Designing a minibinder against a VOC domain-containing protein

The chemical problem at this site was to cover a largely oily surface that also carried charges and exposed backbone. The target, a VOC domain-containing protein, presented W101, M122, M144, F145 and P146 among charged residues such as E73, R142 and E148. An 87-residue minibinder faced them with its second and third helices.

Target sequence: MKFEAPMLVVDDINRSRAFYCDVFGLEVVMDFGENITFNAGFSLQDKALWATFIDAAEKDIVYRGNDMELYFEEERLDDFLEHLKNFDGIEFLHGVKEYAWGQRVIRFYDPDDHIIEVGESMAVVCRRFHAQGMTLDEIAARTMFPAEVVQTFL

Starting binder: RRRRDFREAQRYARELIRRVPEFAERWRLLFRYVLEMGMTPEELVRTAELMAARIDDPEDRRLLAEAFRALTGGDEEADARLREIER

Structure prediction before any mutation:
Amino acid sequence: MKFEAPMLVVDDINRSRAFYCDVFGLEVVMDFGENITFNAGFSLQDKALWATFIDAAEKDIVYRGNDMELYFEEERLDDFLEHLKNFDGIEFLHGVKEYAWGQRVIRFYDPDDHIIEVGESMAVVCRRFHAQGMTLDEIAARTMFPAEVVQTFL
Amino acid sequence: RRRRDFREAQRYARELIRRVPEFAERWRLLFRYVLEMGMTPEELVRTAELMAARIDDPEDRRLLAEAFRALTGGDEEADARLREIER
């Protein structure tokens, strides 16, 4: 058995292509019109054609189940949040959450109500705390990464 | 010296996640970084000590120590420090 890629079923492939290219800077690497694949390793599938593939009506394809996510890691989360303001209609599930170990995450919907999570790398978290004036030992205590590991992130 | 046992460590981590679910993502981060960086036994023990500082329940600390004992492969110096975490 070989795993190839996840696929998102979308109502408007051009809308979703524009969303992923413009919001995340993804590149289309295969384009068959009603099905496209991004360099990130997932694809979009037109809903109308998908319904025929699974012998269903289009009305049987339901969104906003909240039962899946795509996860993206962002080096510059604050810049990404400013970037998101350029897009009308972004619906957040929650605002910025900061975990006890300092990692910040956000969750919002794509155009077809698929959940997207964007989170910081721990290297970024450590650099952010260091820029705020925290010592290696303070960062280690906060992030639960040893000071020598924290040092490799800085 | 025993070999590192990621499956055994994951079994203990799963039990800890069930008991202390707010740390679930911290465990997933740990395993990702162990696989990517190849953390040393010393780095693993220091990580265990830092995590244990956030845990009051003795059984949760015991499970933490067992997970890290599996990750360090039973290194003798690491094991002595991991026993201190259980107290």

Every structure and outcome here was computed, and no affinity was measured. Each mutant was built on the best design so far, the incumbent, and compared with it. Below, residues numbered 73 or higher belong to the target, and lower numbers to the binder.

1. E25P and E43L replaced two glutamates: E25 lay against Y99 and W101, and E43 against V149 and the like-charged E148. The calculation favored this mutant, which became the incumbent. P25 kept the aromatic contacts, while L43 retained its neighbors and added P146. Relief of charge repulsion probably helped, though neither mutation was tested alone.

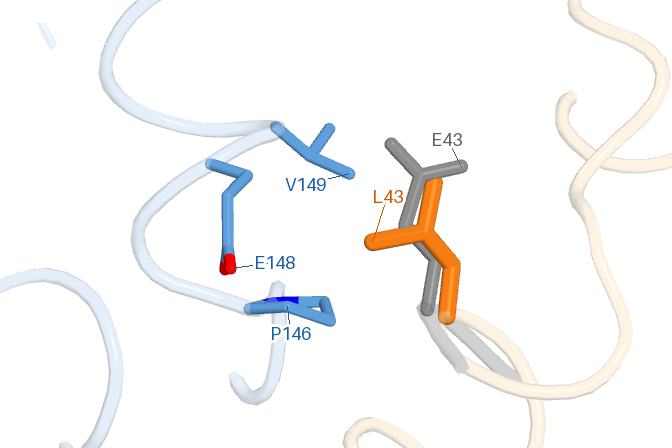
E43L beside target P146, E148 and V149, with the old side chain gray, the new one orange and target residues blue. Here and below, any dashes link polar atoms that lie close in one sampled model; the text follows the consensus of the predictions, so the two can differ.

2. Next came R26F, M37L and R46E. R26 touched W101, M144 and F145 and hydrogen-bonded to the M144 backbone, M37 met V149, and R46 touched P146 and formed a salt bridge with E148. The trio was predicted to improve binding and was carried forward. F26 kept the packing without the hydrogen bond, L37 grazed V149 and F153, and E46 sat near the like-charged E148. Binder M39 gained contact with P146 as T47 lost it. An aromatic ring in nonpolar surroundings may have outweighed the lost polar bonds.

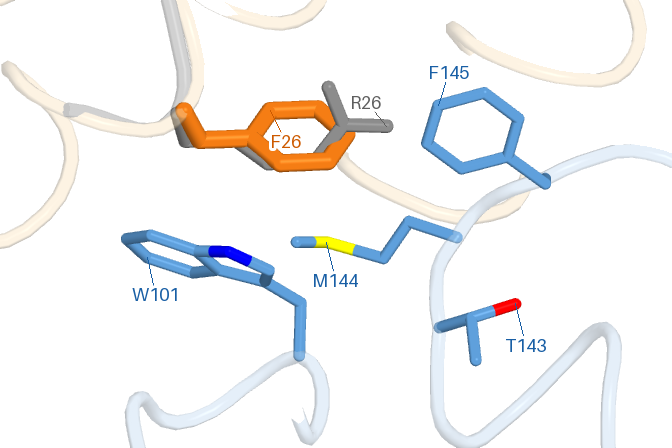
R26F with target W101, M144 and F145.

3. E22Y and F23L altered a glutamate that brushed W101 and a phenylalanine resting on M144. This pair was disfavored by the calculation. Y22 only skimmed A100 and W101, and L23 scarcely reached M144, suggesting that lost cover over the methionine went uncompensated.

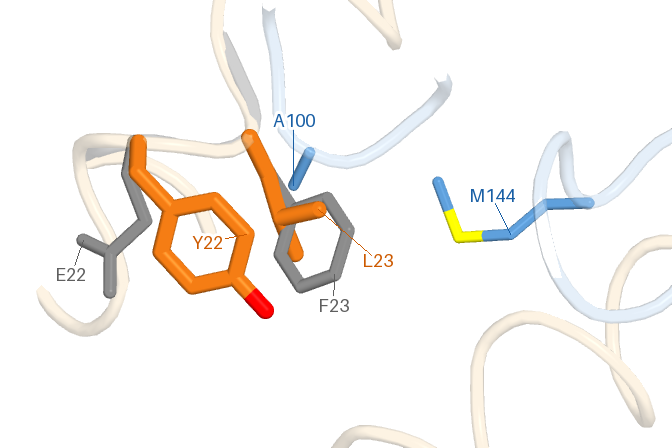
E22Y and F23L with target A100 and M144.

4. L37Y and L50F put rings in place of L37, which grazed V149 and F153, and L50, which nestled against A140, M144 and F145. The prediction was strongly deleterious. Y37 made no lasting contact, and F50 exchanged F145 for A141. The ring may have fitted this spot less well than leucine.

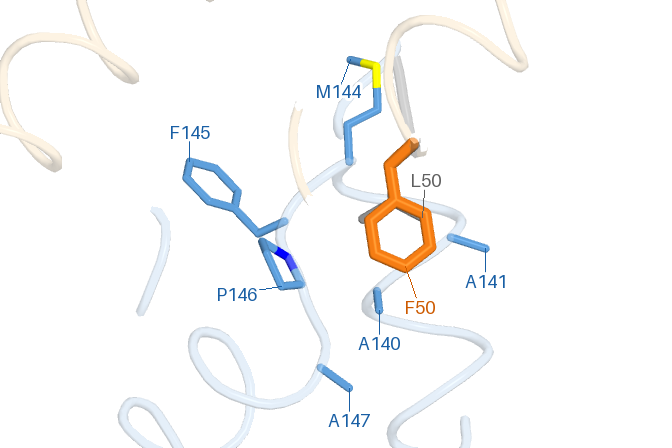
L50F with target A140, A141, M144 and F145.

5. E46R restored the original arginine where E46 touched P146 near E148. R54Q replaced a residue that lay on M144 and hydrogen-bonded to the backbones of A100, A141 and R142. Together they were predicted to impair binding severely. R46 regained its salt bridge, but Q54 kept only the M144 contact. Those backbone bonds probably mattered more than the charge pair, even though R54 had sat near the positive R142.

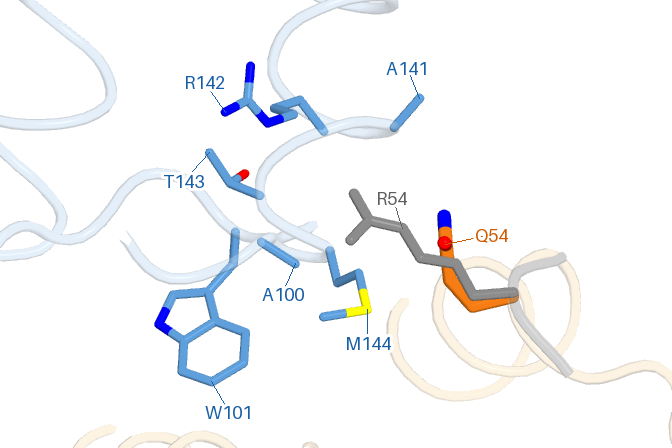
R54Q with target A100, A141, R142 and M144.

6. T47F enlarged a threonine at the fringe of M144 and P146, while L50I reshaped the leucine on A140, M144 and F145. The calculation disfavored the combination. F47 reached F145 and P146, but I50 gave up A140 and F145 for P146, which binder M39 stopped touching. Isoleucine branches closer to the backbone, which may have spoiled the fit.

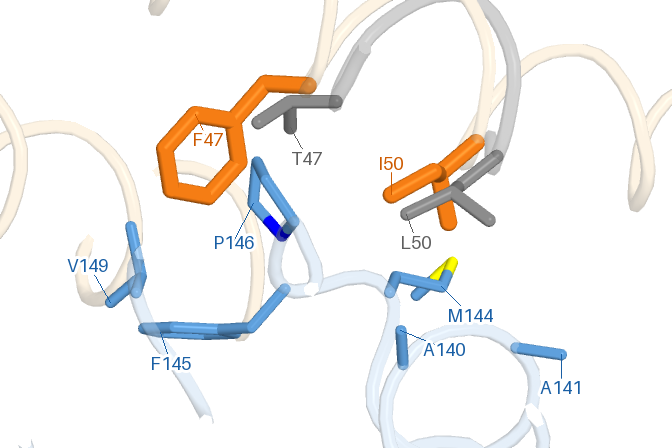
L50I and T47F with target A140, M144, F145 and P146.

7. F23H and L50N introduced polar groups where F23 covered M144 and L50 met A140, M144 and F145. Predicted binding was greatly impaired. H23 lost steady contact. N50 still touched M144 and hydrogen-bonded to the A140 and F145 backbones, and binder E46 bonded to the backbone of A147. The new bonds apparently did not repay the loss of nonpolar packing.

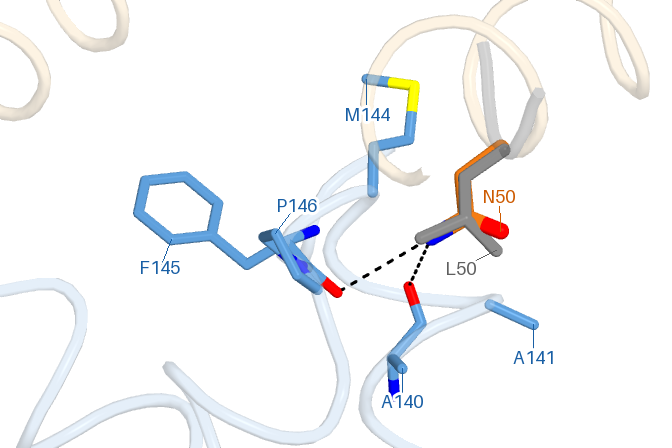
L50N with target A140, M144 and F145.

8. F23W enlarged the ring on M144, and L35V shortened a leucine with no stable target contact. The mutant was predicted to be beneficial and took over as incumbent. W23 still lay on M144, and V35 remained clear of the target. Tryptophan's broader face might have covered the methionine better, but the unchanged contacts did not explain the gain.

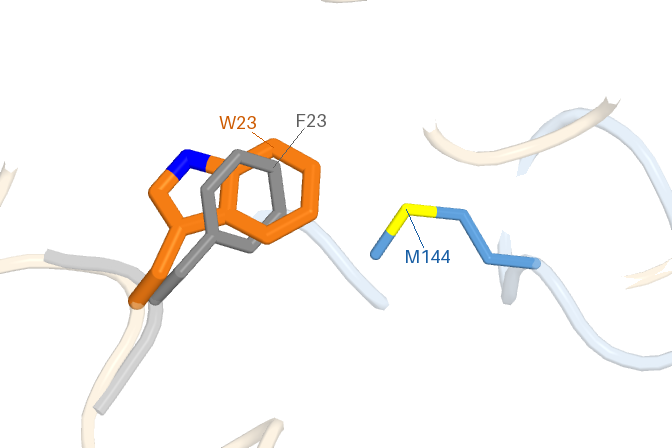
F23W with target M144.

9. P25E returned glutamate to the position against Y99 and W101, and L29F replaced a leucine touching M122. The calculation came out against the pair. E25 kept the same partners, and F29 added W101 and Q103. These extra contacts did not explain the decline, though placing a charge against aromatic rings may have carried a cost.

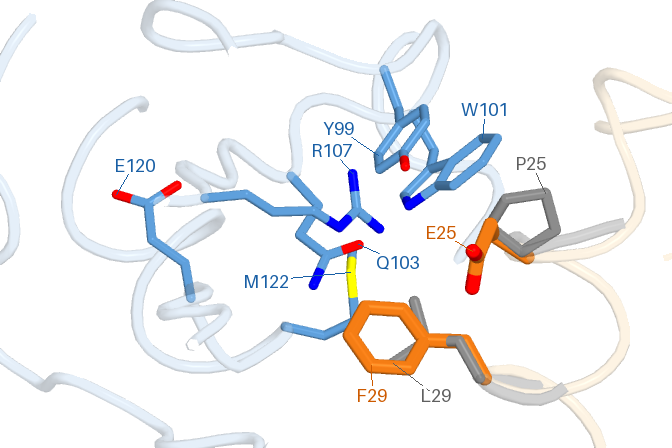
L29F and P25E with target Y99, W101, Q103 and M122.

10. E22K, F26M and M51R came together. E22 had brushed W101, F26 had contacted W101, M144 and F145, and M51 had rested on M144. This mutant was heavily disfavored by the calculation. It gave no reliable bound arrangement, so new contacts could not be read. Losing a ring and bringing a charge toward M144 were both plausible causes.

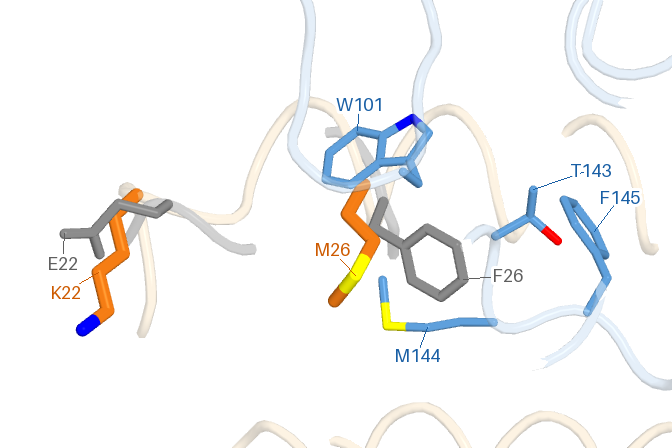
F26M and E22K with target W101, M144 and F145.

11. F26W expanded the ring against W101, M144 and F145, while L37V trimmed the leucine grazing V149 and F153. A large impairment of binding was predicted. W26 kept the same partners, and V37 lost touch with the target. The contacts left the size of the drop unexplained, although tryptophan may have been too bulky here.

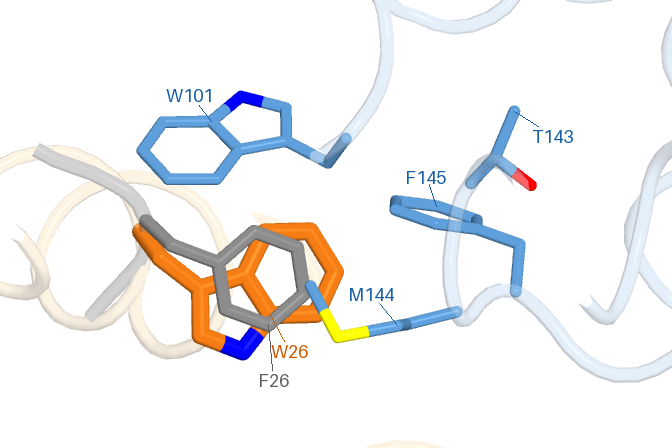
F26W with target W101, M144 and F145.

12. Y33W, L37F and L50I spanned both helices. Y33 hydrogen-bonded to the M122 backbone and touched M122, F145 and F153; L37 skimmed V149 and F153; and L50 met A140, M144, F145 and P146. The set was predicted to be highly deleterious. W33 touched only F145 and V149, F37 had no steady partner, and I50 met only A141 and M144. Losing tyrosine's hydrogen bond probably compounded the poorer packing.

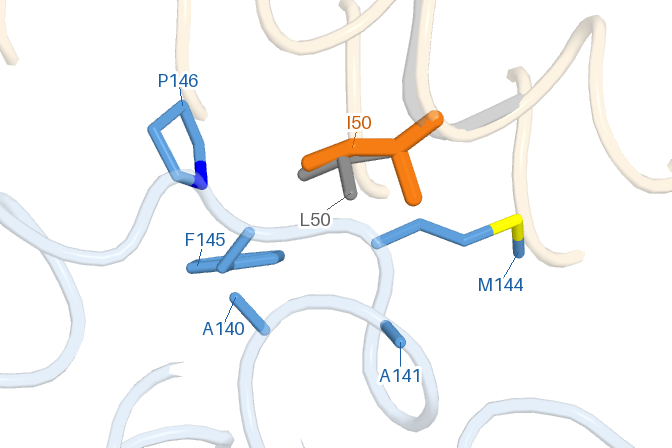
L50I with target A140, A141, M144, F145 and P146.

13. P25L and E46N replaced the proline on Y99 and W101 and the glutamate on P146. The calculation strongly disfavored them. Both new residues kept those partners, although binder L43 slipped off P146. The contacts said little about so large a decline; proline's compact, rigid ring may have helped position the helix.

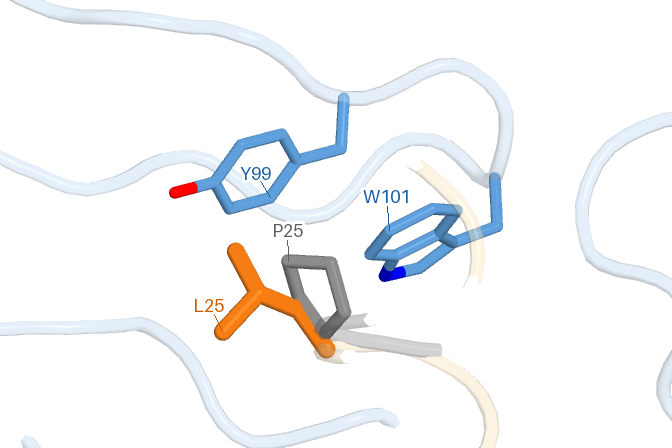
P25L with target Y99 and W101.

14. L29M and E46D made conservative swaps at residues touching M122 and P146, respectively. They were predicted to impair binding. M29 added F145 to its M122 contact, and D46 stayed on P146, leaving no clear explanation in the contacts.

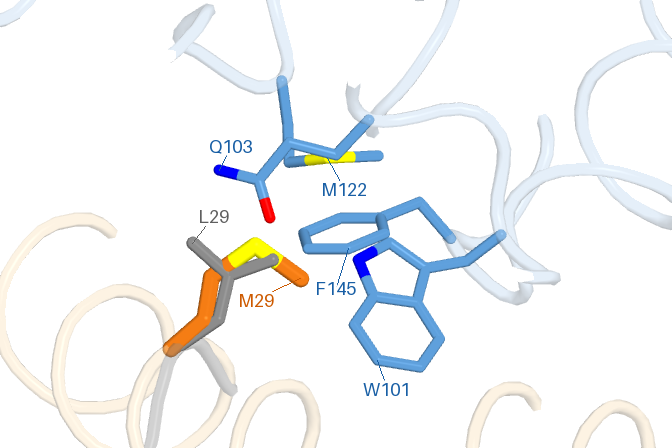
L29M with target M122 and F145.

15. L37F and L50F placed phenylalanines where L37 brushed V149 and F153 and L50 touched A140, M144, F145 and P146. The predicted effect was sharply deleterious. F37 made no persistent contact, and F50 gained A141 but lost F145 and P146. As in mutant 4, rings seemed ill suited to one or both positions.

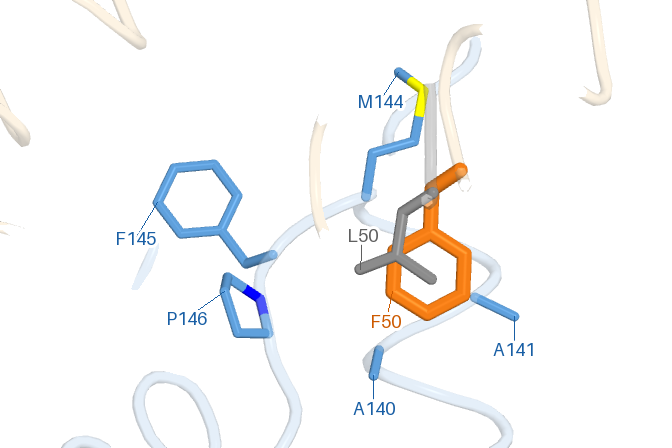
L50F with target A140, A141, M144, F145 and P146.

16. F26I removed the ring against W101, M144 and F145, and L29F added one at the position touching M122. Binding was predicted to suffer badly. I26 retained only W101, and F29 touched only Q103. Moving the ring along the helix apparently failed to preserve the central nonpolar packing.

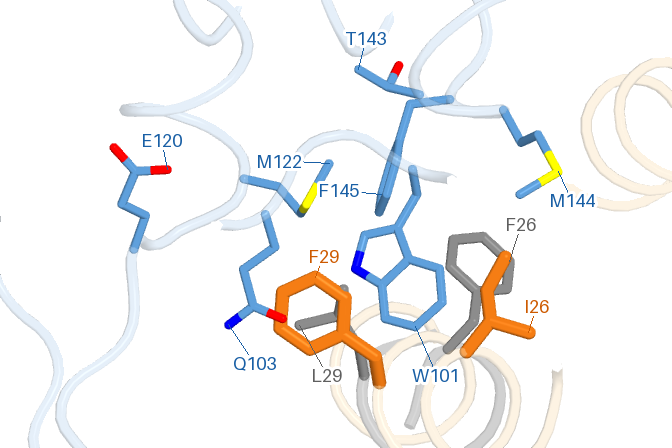
F26I and L29F with target W101, Q103, M122, M144 and F145.

The best design overall was mutant 8, carrying F23W, E25P, R26F, L35V, M37L, E43L and R46E. The calculation favored it over the start by a wide margin and modelled its interface with confidence.

Final binder: RRRRDFREAQRYARELIRRVPEWAPFWRLLFRYVVELGMTPELLVETAELMAARIDDPEDRRLLAEAFRALTGGDEEADARLREIER

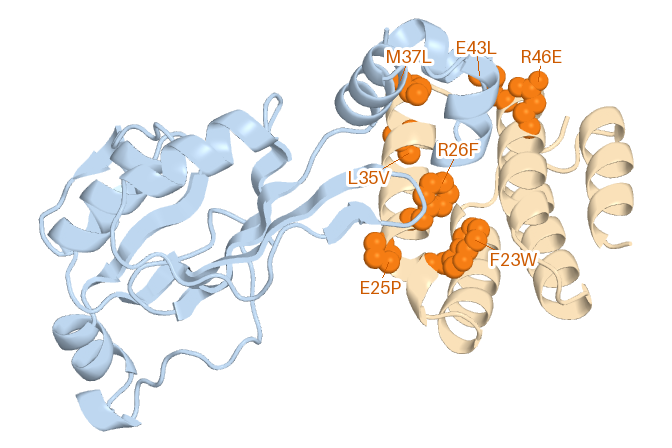
The final complex, with the target pale blue, the binder pale orange and side chains that differ from the start as orange spheres.

Because mutations always came in groups, preferences at single positions remained inferences. The predictions favored a close-fitting nonpolar cover over target M144 and F145, built from binder W23, F26, L50 and M51. Around it, they favored compact P25 against Y99 and W101, L29 on M122, and uncharged L43 beside P146, E148 and V149, with M39 and E46 also meeting P146. The polar anchors were Y33, bonded to the M122 backbone, R54, bonded to the backbones of A100, A141 and R142, and the untested salt bridge from R32 to E73.

The predictions argued against smaller or more polar residues at 23, rings or valine at 37, and the replacements tried for P25, F26, L29, Y33, E46, L50 and R54. Overall, they favored well-fitted nonpolar side chains and intact Y33 and R54 hydrogen bonds over added bulk or a restored salt bridge to E148.